# Tuning a nanobody against a fimbrial protein

The target is a fimbrial protein from Enterobacteriaceae, or possibly one domain of it: MKKRHITHGLCVLSVILSAALASPARAATVDVSVEGTVTKPTCSVTTSEKKVSFGAVAPGENKSHSSLSVAVQCAGTVATHVWAYPNNNLTTGSFQEVLYLLIDGTLPPDGERTVFQMTDEGTGKLINFRPSGNGFAPFCHGTATRTCLLTSRVSAQKNARKGSGAITIVFNLSHT

The starting binder is a 112-residue nanobody: EVQLVESGGGLVQAGGSLRLSCVASGISIAGTWVAWYRQPPGNERDWVATIKESKIHYADSVKGRFTVSRDNAKNTLYLQMNSLEPEDTATYYCWDNEDWIWGQGTLVTVSS

Modelled complex:
């Protein structure tokens, strides 16, 4: 059975969650945006997918998508790390590893939400999405060209609102 | 149905030790990442350690003082905390990457 989902990455992640009427799958899409500072030696960051689709996610259901590749390409040896944040600054209070999807462009009230999270497959750490920080909760540390793999998960609350959900994630490379 | 239950928290003086346990039920912790996080009072939740099979990672602030381990037969994750400092005061949470769930937490208070 073929895997449902492919990501195609640069800087922006959008996640689309399907509605029940016409019951066709609506994709949760994740657009990856890449932003970096060029120095000497030069490094850049790219992702394997620009868009990740989760298909239909019913209330109370969870879906995962494995192995979004975050590739750091360096011309030499320089310490870097990656950090990520949502493009629209929507986060969960003190626990910034949980992001809420906008459903048809609006944030549902608590109890009706669909949640997005990511983990670093190499370390098992939850990705912490800081809306205004560079490197506050970084991941993918290294000194050379490397690839880090992320697992994404969408979790719909018991009374999750129907509609299309999306979120945009910006991935940034910083020198350490 | 699926639960993680932390225990072993309490009041301890600086320099002391505690051992935390996290018992999983409804899931198996074998072959997946399981983790300890902590939330200091009034602060965000911080990563402490992750373990999967022979792979172990620690936050710099606990490296050398804390040891994470597991007993797959008991489906239990442990955190041995030595040389405790007042800055280690927090509610400690266990997390499981298979179902992406948290335990309810166990409070550790380190007094000076």
């Amino acid at each position: 059975m073929k895997k449902r989902h492919i990501t195609h990455g640069l800087c922006v992640l959008s996640v689309i969650l399907s509605a029940a009427l016409a019951s066709p799958a609506r994709a949760a899409t994740v657009d990856v945006s890449v932003e970096g500072t060029v120095t000497k030696p030069t490094c850049s960051v790219t992702t394997s997918e620009k868009k990740v689709s989760f298909g239909a996610v019913a209330p109370g259901e969870n879906k995962s998508h494995s192995s979004l590749s975050v590739a750091v390409q360096c011309a030499g040896t320089v310490a870097t790390h990656v950090w990520a944040y949502p493009n629209n600054n929507l986060t969960t209070g003190s626990f910034q590893e949980v992001l809420y999807l906008l459903i048809d462009g609006t944030l549902p009230p608590d109890g009706e939400r669909t949640v997005f999270q990511m983990t670093d497959e190499g370390t098992g750490k939850l990705i912490n999405f800081r809306p205004s920080g560079n490197g506050f909760a970084p991941f993918c540390h290294g000194t050379a060209t490397r690839t880090c793999l992320l697992t994404s998960r969408v979790s719909a609350q018991k009374n999750a609102r129907k509609g299309s959900g999306a979120i945009t994630i910006v991935f940034n490379l910083s020198h350490t | 149905e699926v639960q993680l239950v932390e225990s072993g928290g309490g009041l301890v003086q600086a320099g002391g030790s505690l051992r935390l346990s996290c018992v999983a039920s409804g899931i198996s912790i074998a072959g997946t990442w399981v983790a300890w996080y902590r939330q200091p009072p009034g602060n965000e939740r911080d990563w402490v350690a992750t373990i999967k099979e022979s792979k172990i990672h620690y936050a710099d602030s606990v490296k050398g003082r804390f040891t994470v381990s597991r007993d797959n037969a008991k489906n239990t994750l442990y955190l041995q905390m030595n040389s405790l400092e007042p800055e280690d005061t927090a509610t400690y949470y266990c997390w499981d990457n298979e179902d992406w769930i948290w335990g309810q937490g166990t409070l550790v208070t380190v007094s000076s």

Residues are numbered sequentially along each chain, not by an antibody scheme. All structures and binding effects here are a prediction model's informed guesses, not measurements.

The site centers on the target's strand residues Gln117 to Thr119, the loop from Glu121 to Leu126, and Arg153 on another strand. The nanobody's CDR3 meets the strands and Leu126, while CDR1, CDR2 and the framework line the loop. Other framework residues reach the target's Phe95 and Arg130.

## Step 1: W100L

The binder's Trp100, in CDR3, lies against target residues Gln117, Met118, Thr119, Leu126 and Arg153. Under W100L, the interface is predicted to become much weaker.

The variant has no reliable pose. Leucine is hydrophobic too, but probably too small to cover the same surface.

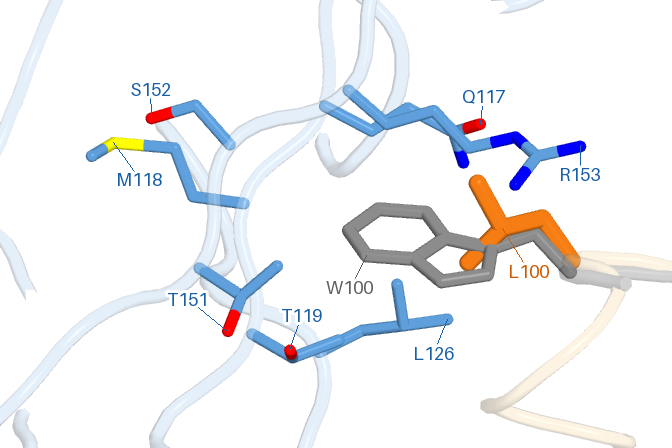
W100L overlaid on the earlier pose, with the old side chain gray, the new one orange, and target residues including Gln117, Leu126 and Arg153 blue. In every panel, a dashed line is a polar contact in that particular model; only those that persist from model to model count as bonds in the text.

## Step 2: W33N

In CDR1, Trp33 hydrogen-bonds to the backbone of target Glu121 and rests on Gly122, Thr123 and Gly124. Against the starting design, the computed outcome for W33N is a large loss.

No trustworthy placement emerges. Asparagine can donate a hydrogen bond, but likely lacks the reach and broad face of tryptophan's indole ring.

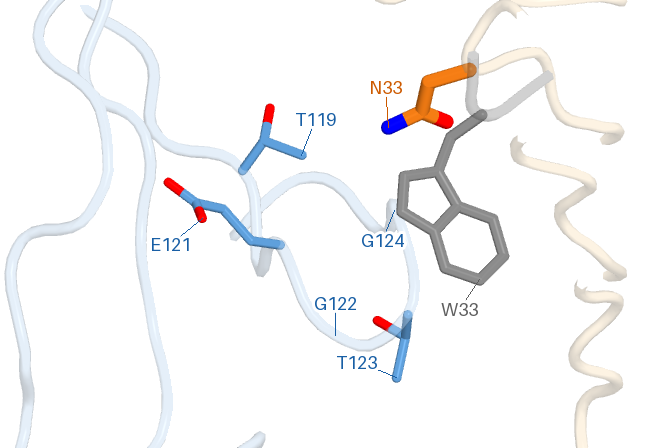
W33N beside target Thr119 and Glu121 to Gly124.

## Step 3: D99E

Asp99, in CDR3, hydrogen-bonds through its backbone to target Arg153. Compared with the starting design, D99E is predicted to enhance affinity, and it is carried forward.

Glu99 keeps the backbone bond and the negative charge, while elsewhere the binder's Glu44 gains a hydrogen bond to target Gln96. A subtle shift in seating may be responsible, since the local contact doesn't explain the gain.

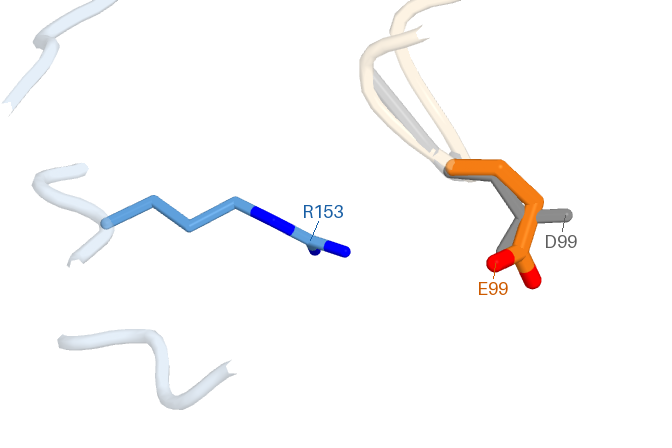
D99E next to target Arg153.

## Step 4: W100T

With D99E in place, the patch beneath the binder's Trp100 also includes target Thr151. I'd call W100T a heavy loser for predicted binding.

The model cannot settle on a complex. Short, branched threonine presumably leaves most of that patch uncovered.

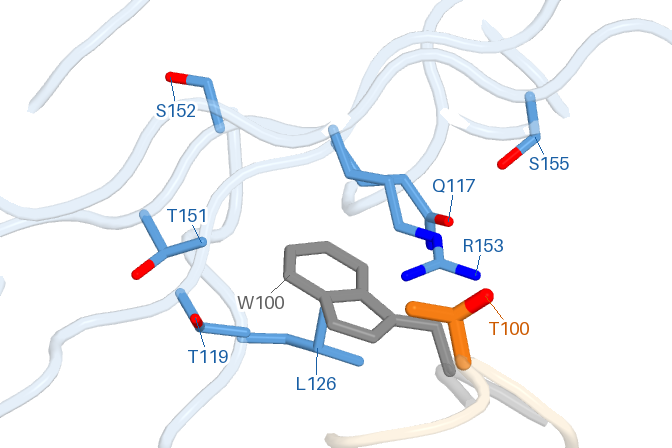
W100T superimposed on the earlier pose, with target Gln117, Thr151 and Arg153.

## Step 5: H57Y

His57, in CDR2, sits against target Thr123. With H57Y, the modelled interface becomes far weaker.

Where the nanobody would sit is now uncertain. Tyrosine is also aromatic, but its extra length may not fit beside the loop.

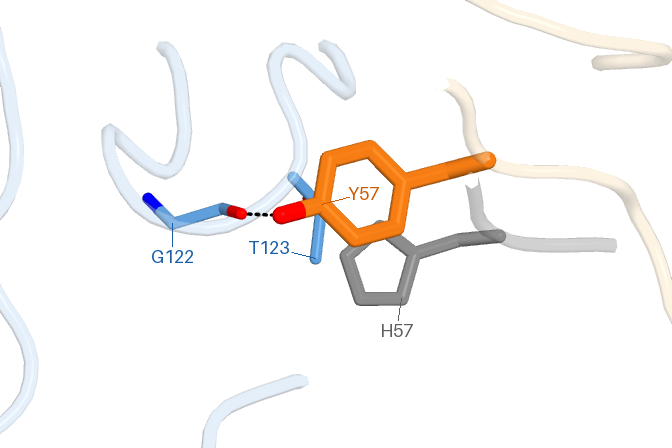
H57Y near target Gly122 and Thr123.

## Step 6: E99V

The binder's Glu99 meets target Arg153 through a backbone hydrogen bond. Relative to the best design so far, the expected result of E99V is a loss.

Valine keeps that bond, so the contacts don't account for the drop. Losing a negative charge near arginine could matter, as could valine's different backbone preferences.

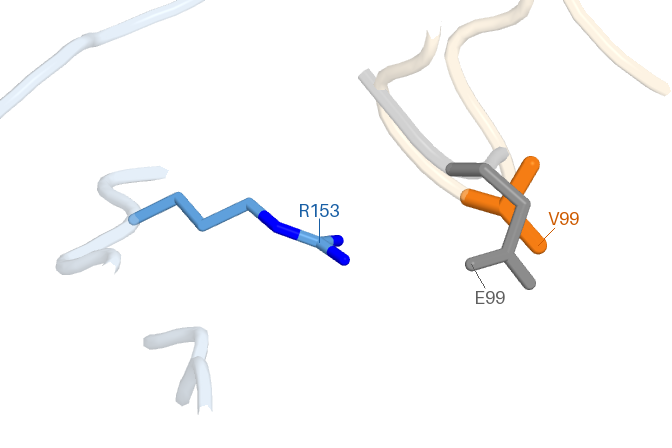
E99V alongside target Arg153.

## Step 7: T50R

Thr50, in CDR2, hydrogen-bonds to the backbone of target Thr123 and touches Gly124. T50R is predicted to reduce affinity sharply.

There is no dependable structure to inspect. Threonine works at short range, and a long, charged arginine probably has nowhere to go.

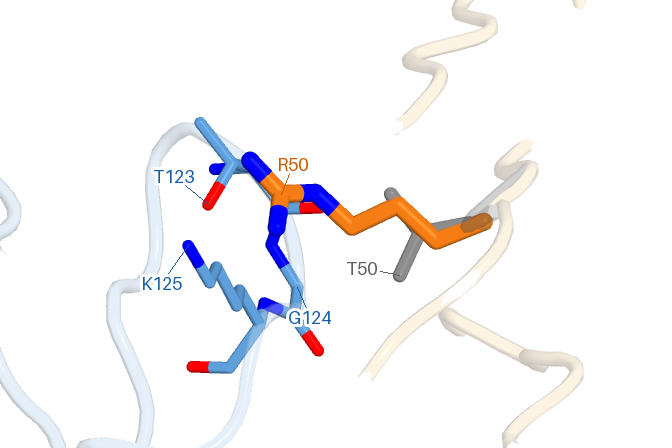
T50R placed on the earlier pose, by target Thr123, Gly124 and Lys125.

## Step 8: W100E

The binder's Trp100 spans the target's strands, including positively charged Arg153. On the prediction, I'd call W100E a loser by a wide margin.

No convincing binding mode appears. Glutamate could in principle pair with the arginine, but that seems a poor trade for a large packing surface.

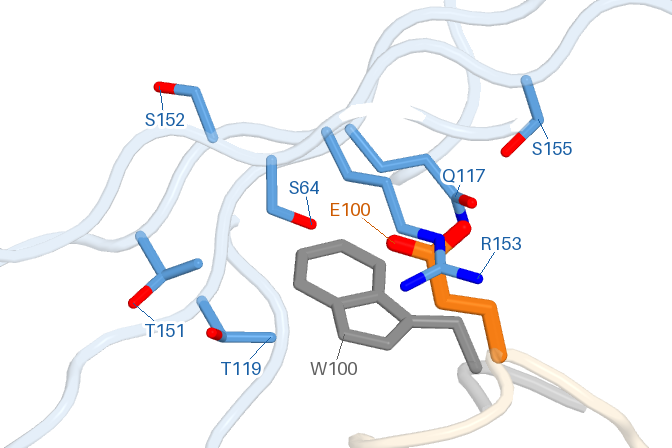
W100E mapped onto the earlier pose, amid target Gln117, Thr119 and Arg153.

## Step 9: W95Q

In the best design so far, Trp95 of CDR3 leans on target Leu126. Under W95Q, the interface is expected to weaken.

Glutamine still touches Leu126, and the binder's Asn97 picks up a hydrogen bond to the backbone of target Gly124. That apparently cannot make up for giving leucine a smaller, more polar partner.

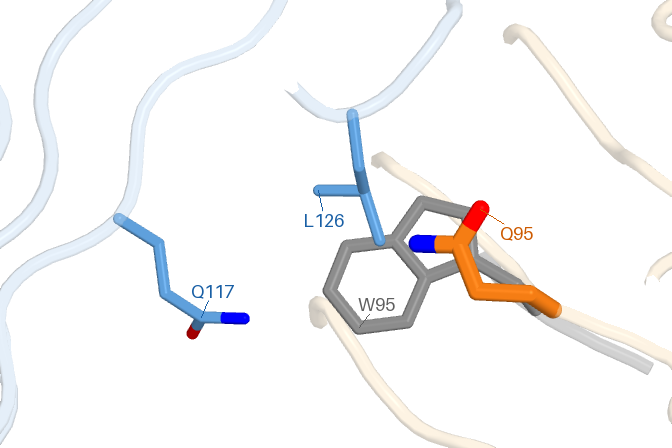
W95Q with target Gln117 and Leu126.

## Step 10: N97L

Asn97, also in CDR3, contacts target Thr119. The computed binding outcome for N97L is a steep loss against the best design so far.

The variant cannot be placed with confidence. Asparagine's polar amide may help shape CDR3 in a way leucine cannot.

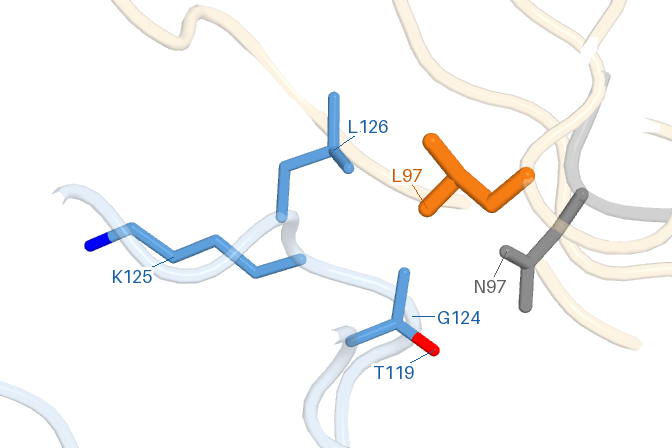
N97L overlaid on the earlier pose, near target Thr119 and Gly124 to Leu126.

## Step 11: T50M

The binder's Thr50 lies against target Gly124, hydrogen-bonded to the Thr123 backbone. T50M is predicted to cut affinity severely.

Its docking is unresolved. Methionine is neutral, so arginine's charge was probably not the whole problem in step 7: both residues add length and remove the hydroxyl.

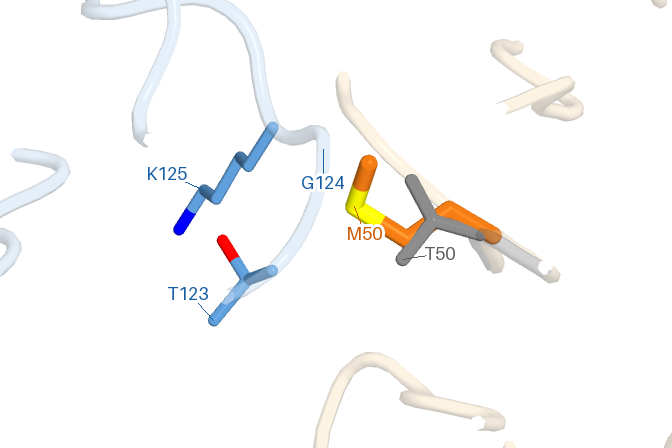
T50M set on the earlier pose, beside target Thr123 to Lys125.

## Step 12: W33F

The binder's Trp33 covers target Gly122 to Gly124 and bonds to the Glu121 backbone. I'd call W33F a major loser for modelled binding.

No firm pose results. Phenylalanine is aromatic but smaller, and has no ring NH to donate. Together with W33N, this suggests that the position needs a broad ring and a donor at once.

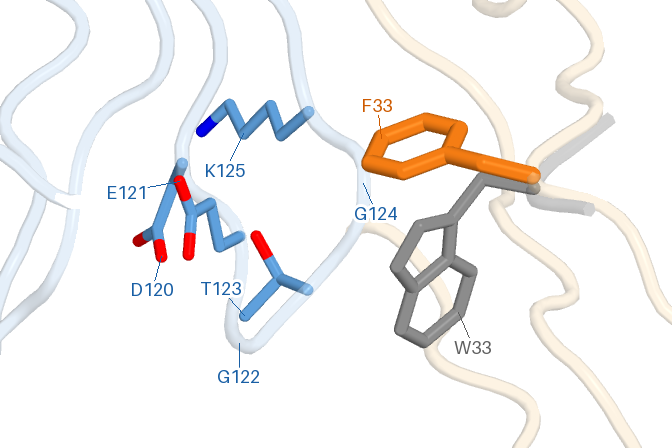
W33F superimposed on the earlier pose, along target Asp120 to Lys125.

## Step 13: N97T

The binder's Asn97 rests against target Thr119. With N97T, the predicted interface becomes much weaker.

The bound arrangement is unclear. Threonine is small and polar, so polarity alone seems insufficient. Asparagine's particular geometry may matter, though its modest contact doesn't explain such sensitivity.

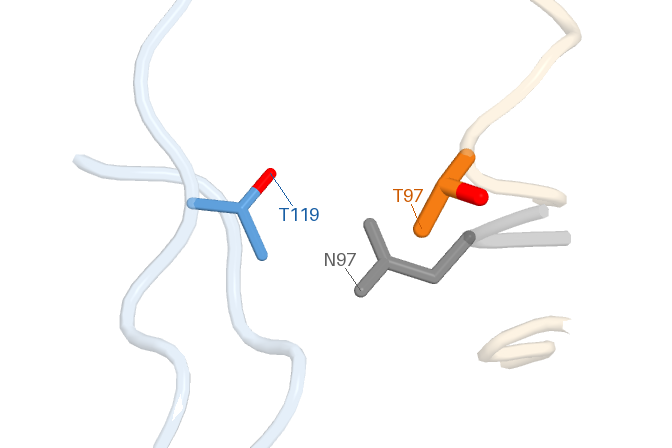
N97T next to target Thr119.

## Step 14: W100Q

The binder's Trp100 bridges target Leu126 and the neighboring strands. Set against the best design so far, W100Q is a large computed loss.

Again the model offers no reliable complex. A neutral amide fails as glutamate did, which points to the missing indole as the likely cause.

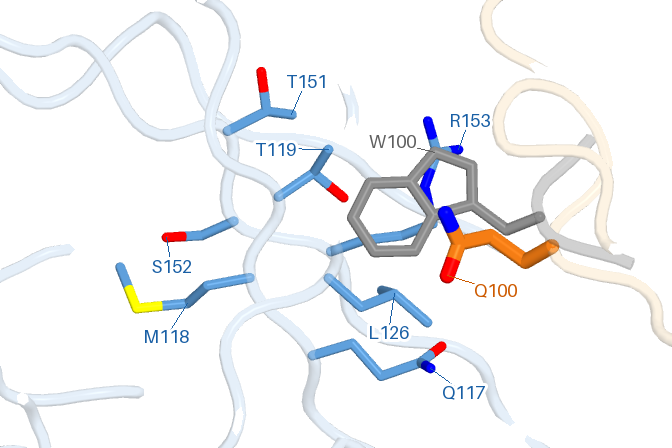
W100Q among target Gln117 to Thr119, Leu126 and Arg153.

## Step 15: T50Y

The binder's Thr50 tucks against the target backbone at Thr123 and Gly124. T50Y is expected to lower affinity greatly.

No credible placement is found. Tyrosine has a hydroxyl, but at the end of a rigid ring that would probably crowd the loop.

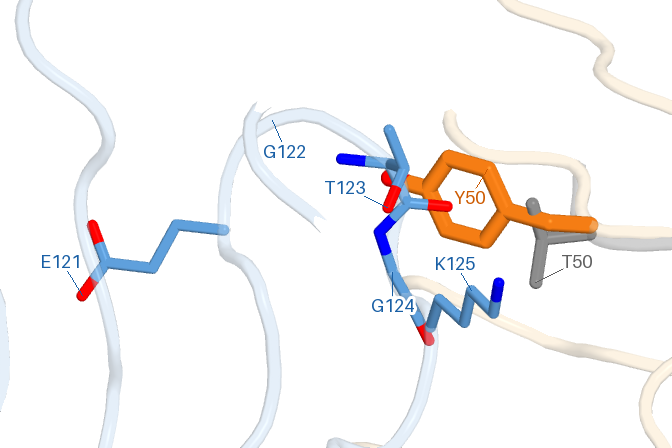
T50Y laid over the earlier pose, with target Glu121 to Lys125.

## Step 16: E98K

Glu98, in CDR3, only grazes target Arg153. I'd call E98K a winner for predicted binding, and it is kept alongside D99E.

Lysine makes similarly little contact. Elsewhere, the binder's Trp95 regains the contact with target Thr119 that it had at the start, while the binder's Gln39 loses touch with target Phe95. The charge reversal may adjust how CDR3 sits, but no direct interaction explains the gain.

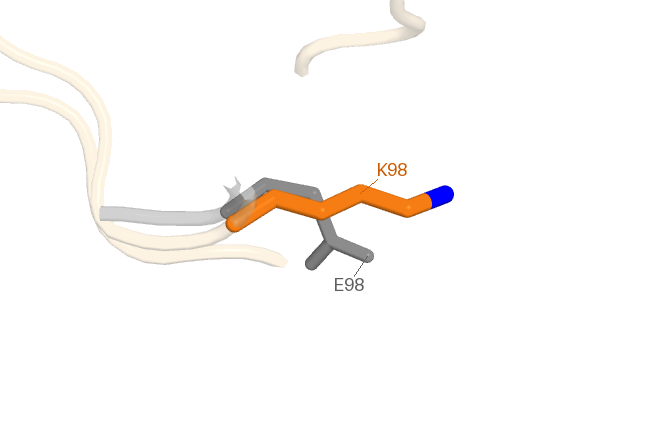
E98K, with no target residue close enough to be drawn.

## The resulting design: E98K + D99E

The best design overall has this sequence: EVQLVESGGGLVQAGGSLRLSCVASGISIAGTWVAWYRQPPGNERDWVATIKESKIHYADSVKGRFTVSRDNAKNTLYLQMNSLEPEDTATYYCWDNKEWIWGQGTLVTVSS

It is predicted to bind better than the starting nanobody, with moderate confidence in the modelled interface.

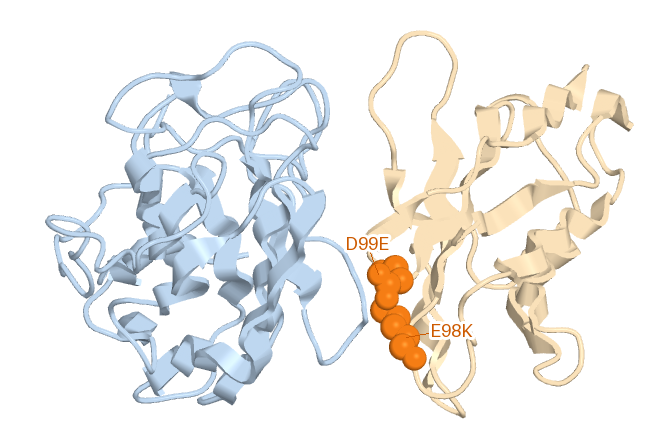
The whole final complex, with the target pale blue, the binder pale orange, and the E98K + D99E side chains as orange spheres.

## What this target wants from a binder

The predictions favor broad aromatic side chains at the center of the site. The binder's Trp100 covers the target's strands and Leu126, and leucine, threonine, glutamate and glutamine all fall far short of it. At binder position 95, tryptophan is also preferred to glutamine.

Along the target's Glu121 to Gly124 loop, the models favor close-fitting side chains that can hydrogen-bond to backbone: the binder's Trp33, Thr50 and His57, the last of which bonds to target Gly122 in the final complex. Avoid shrinking position 33, adding bulk at 50 or putting tyrosine at 57. In CDR3, Asn97 is favored over both leucine and threonine.

The framework contributes too, although no step varies it. In the final model, the binder's Tyr37 and Trp102 meet target Leu126, and its Trp47 meets target Lys125. The binder's Glu44 and Arg45 form salt bridges with target Arg130 and Glu97, respectively.

The predicted gains come at CDR3 positions whose side chains do little direct binding. Lysine is favored over glutamate at 98, and glutamate over aspartate or valine at 99, with the closely packed residues around them left intact.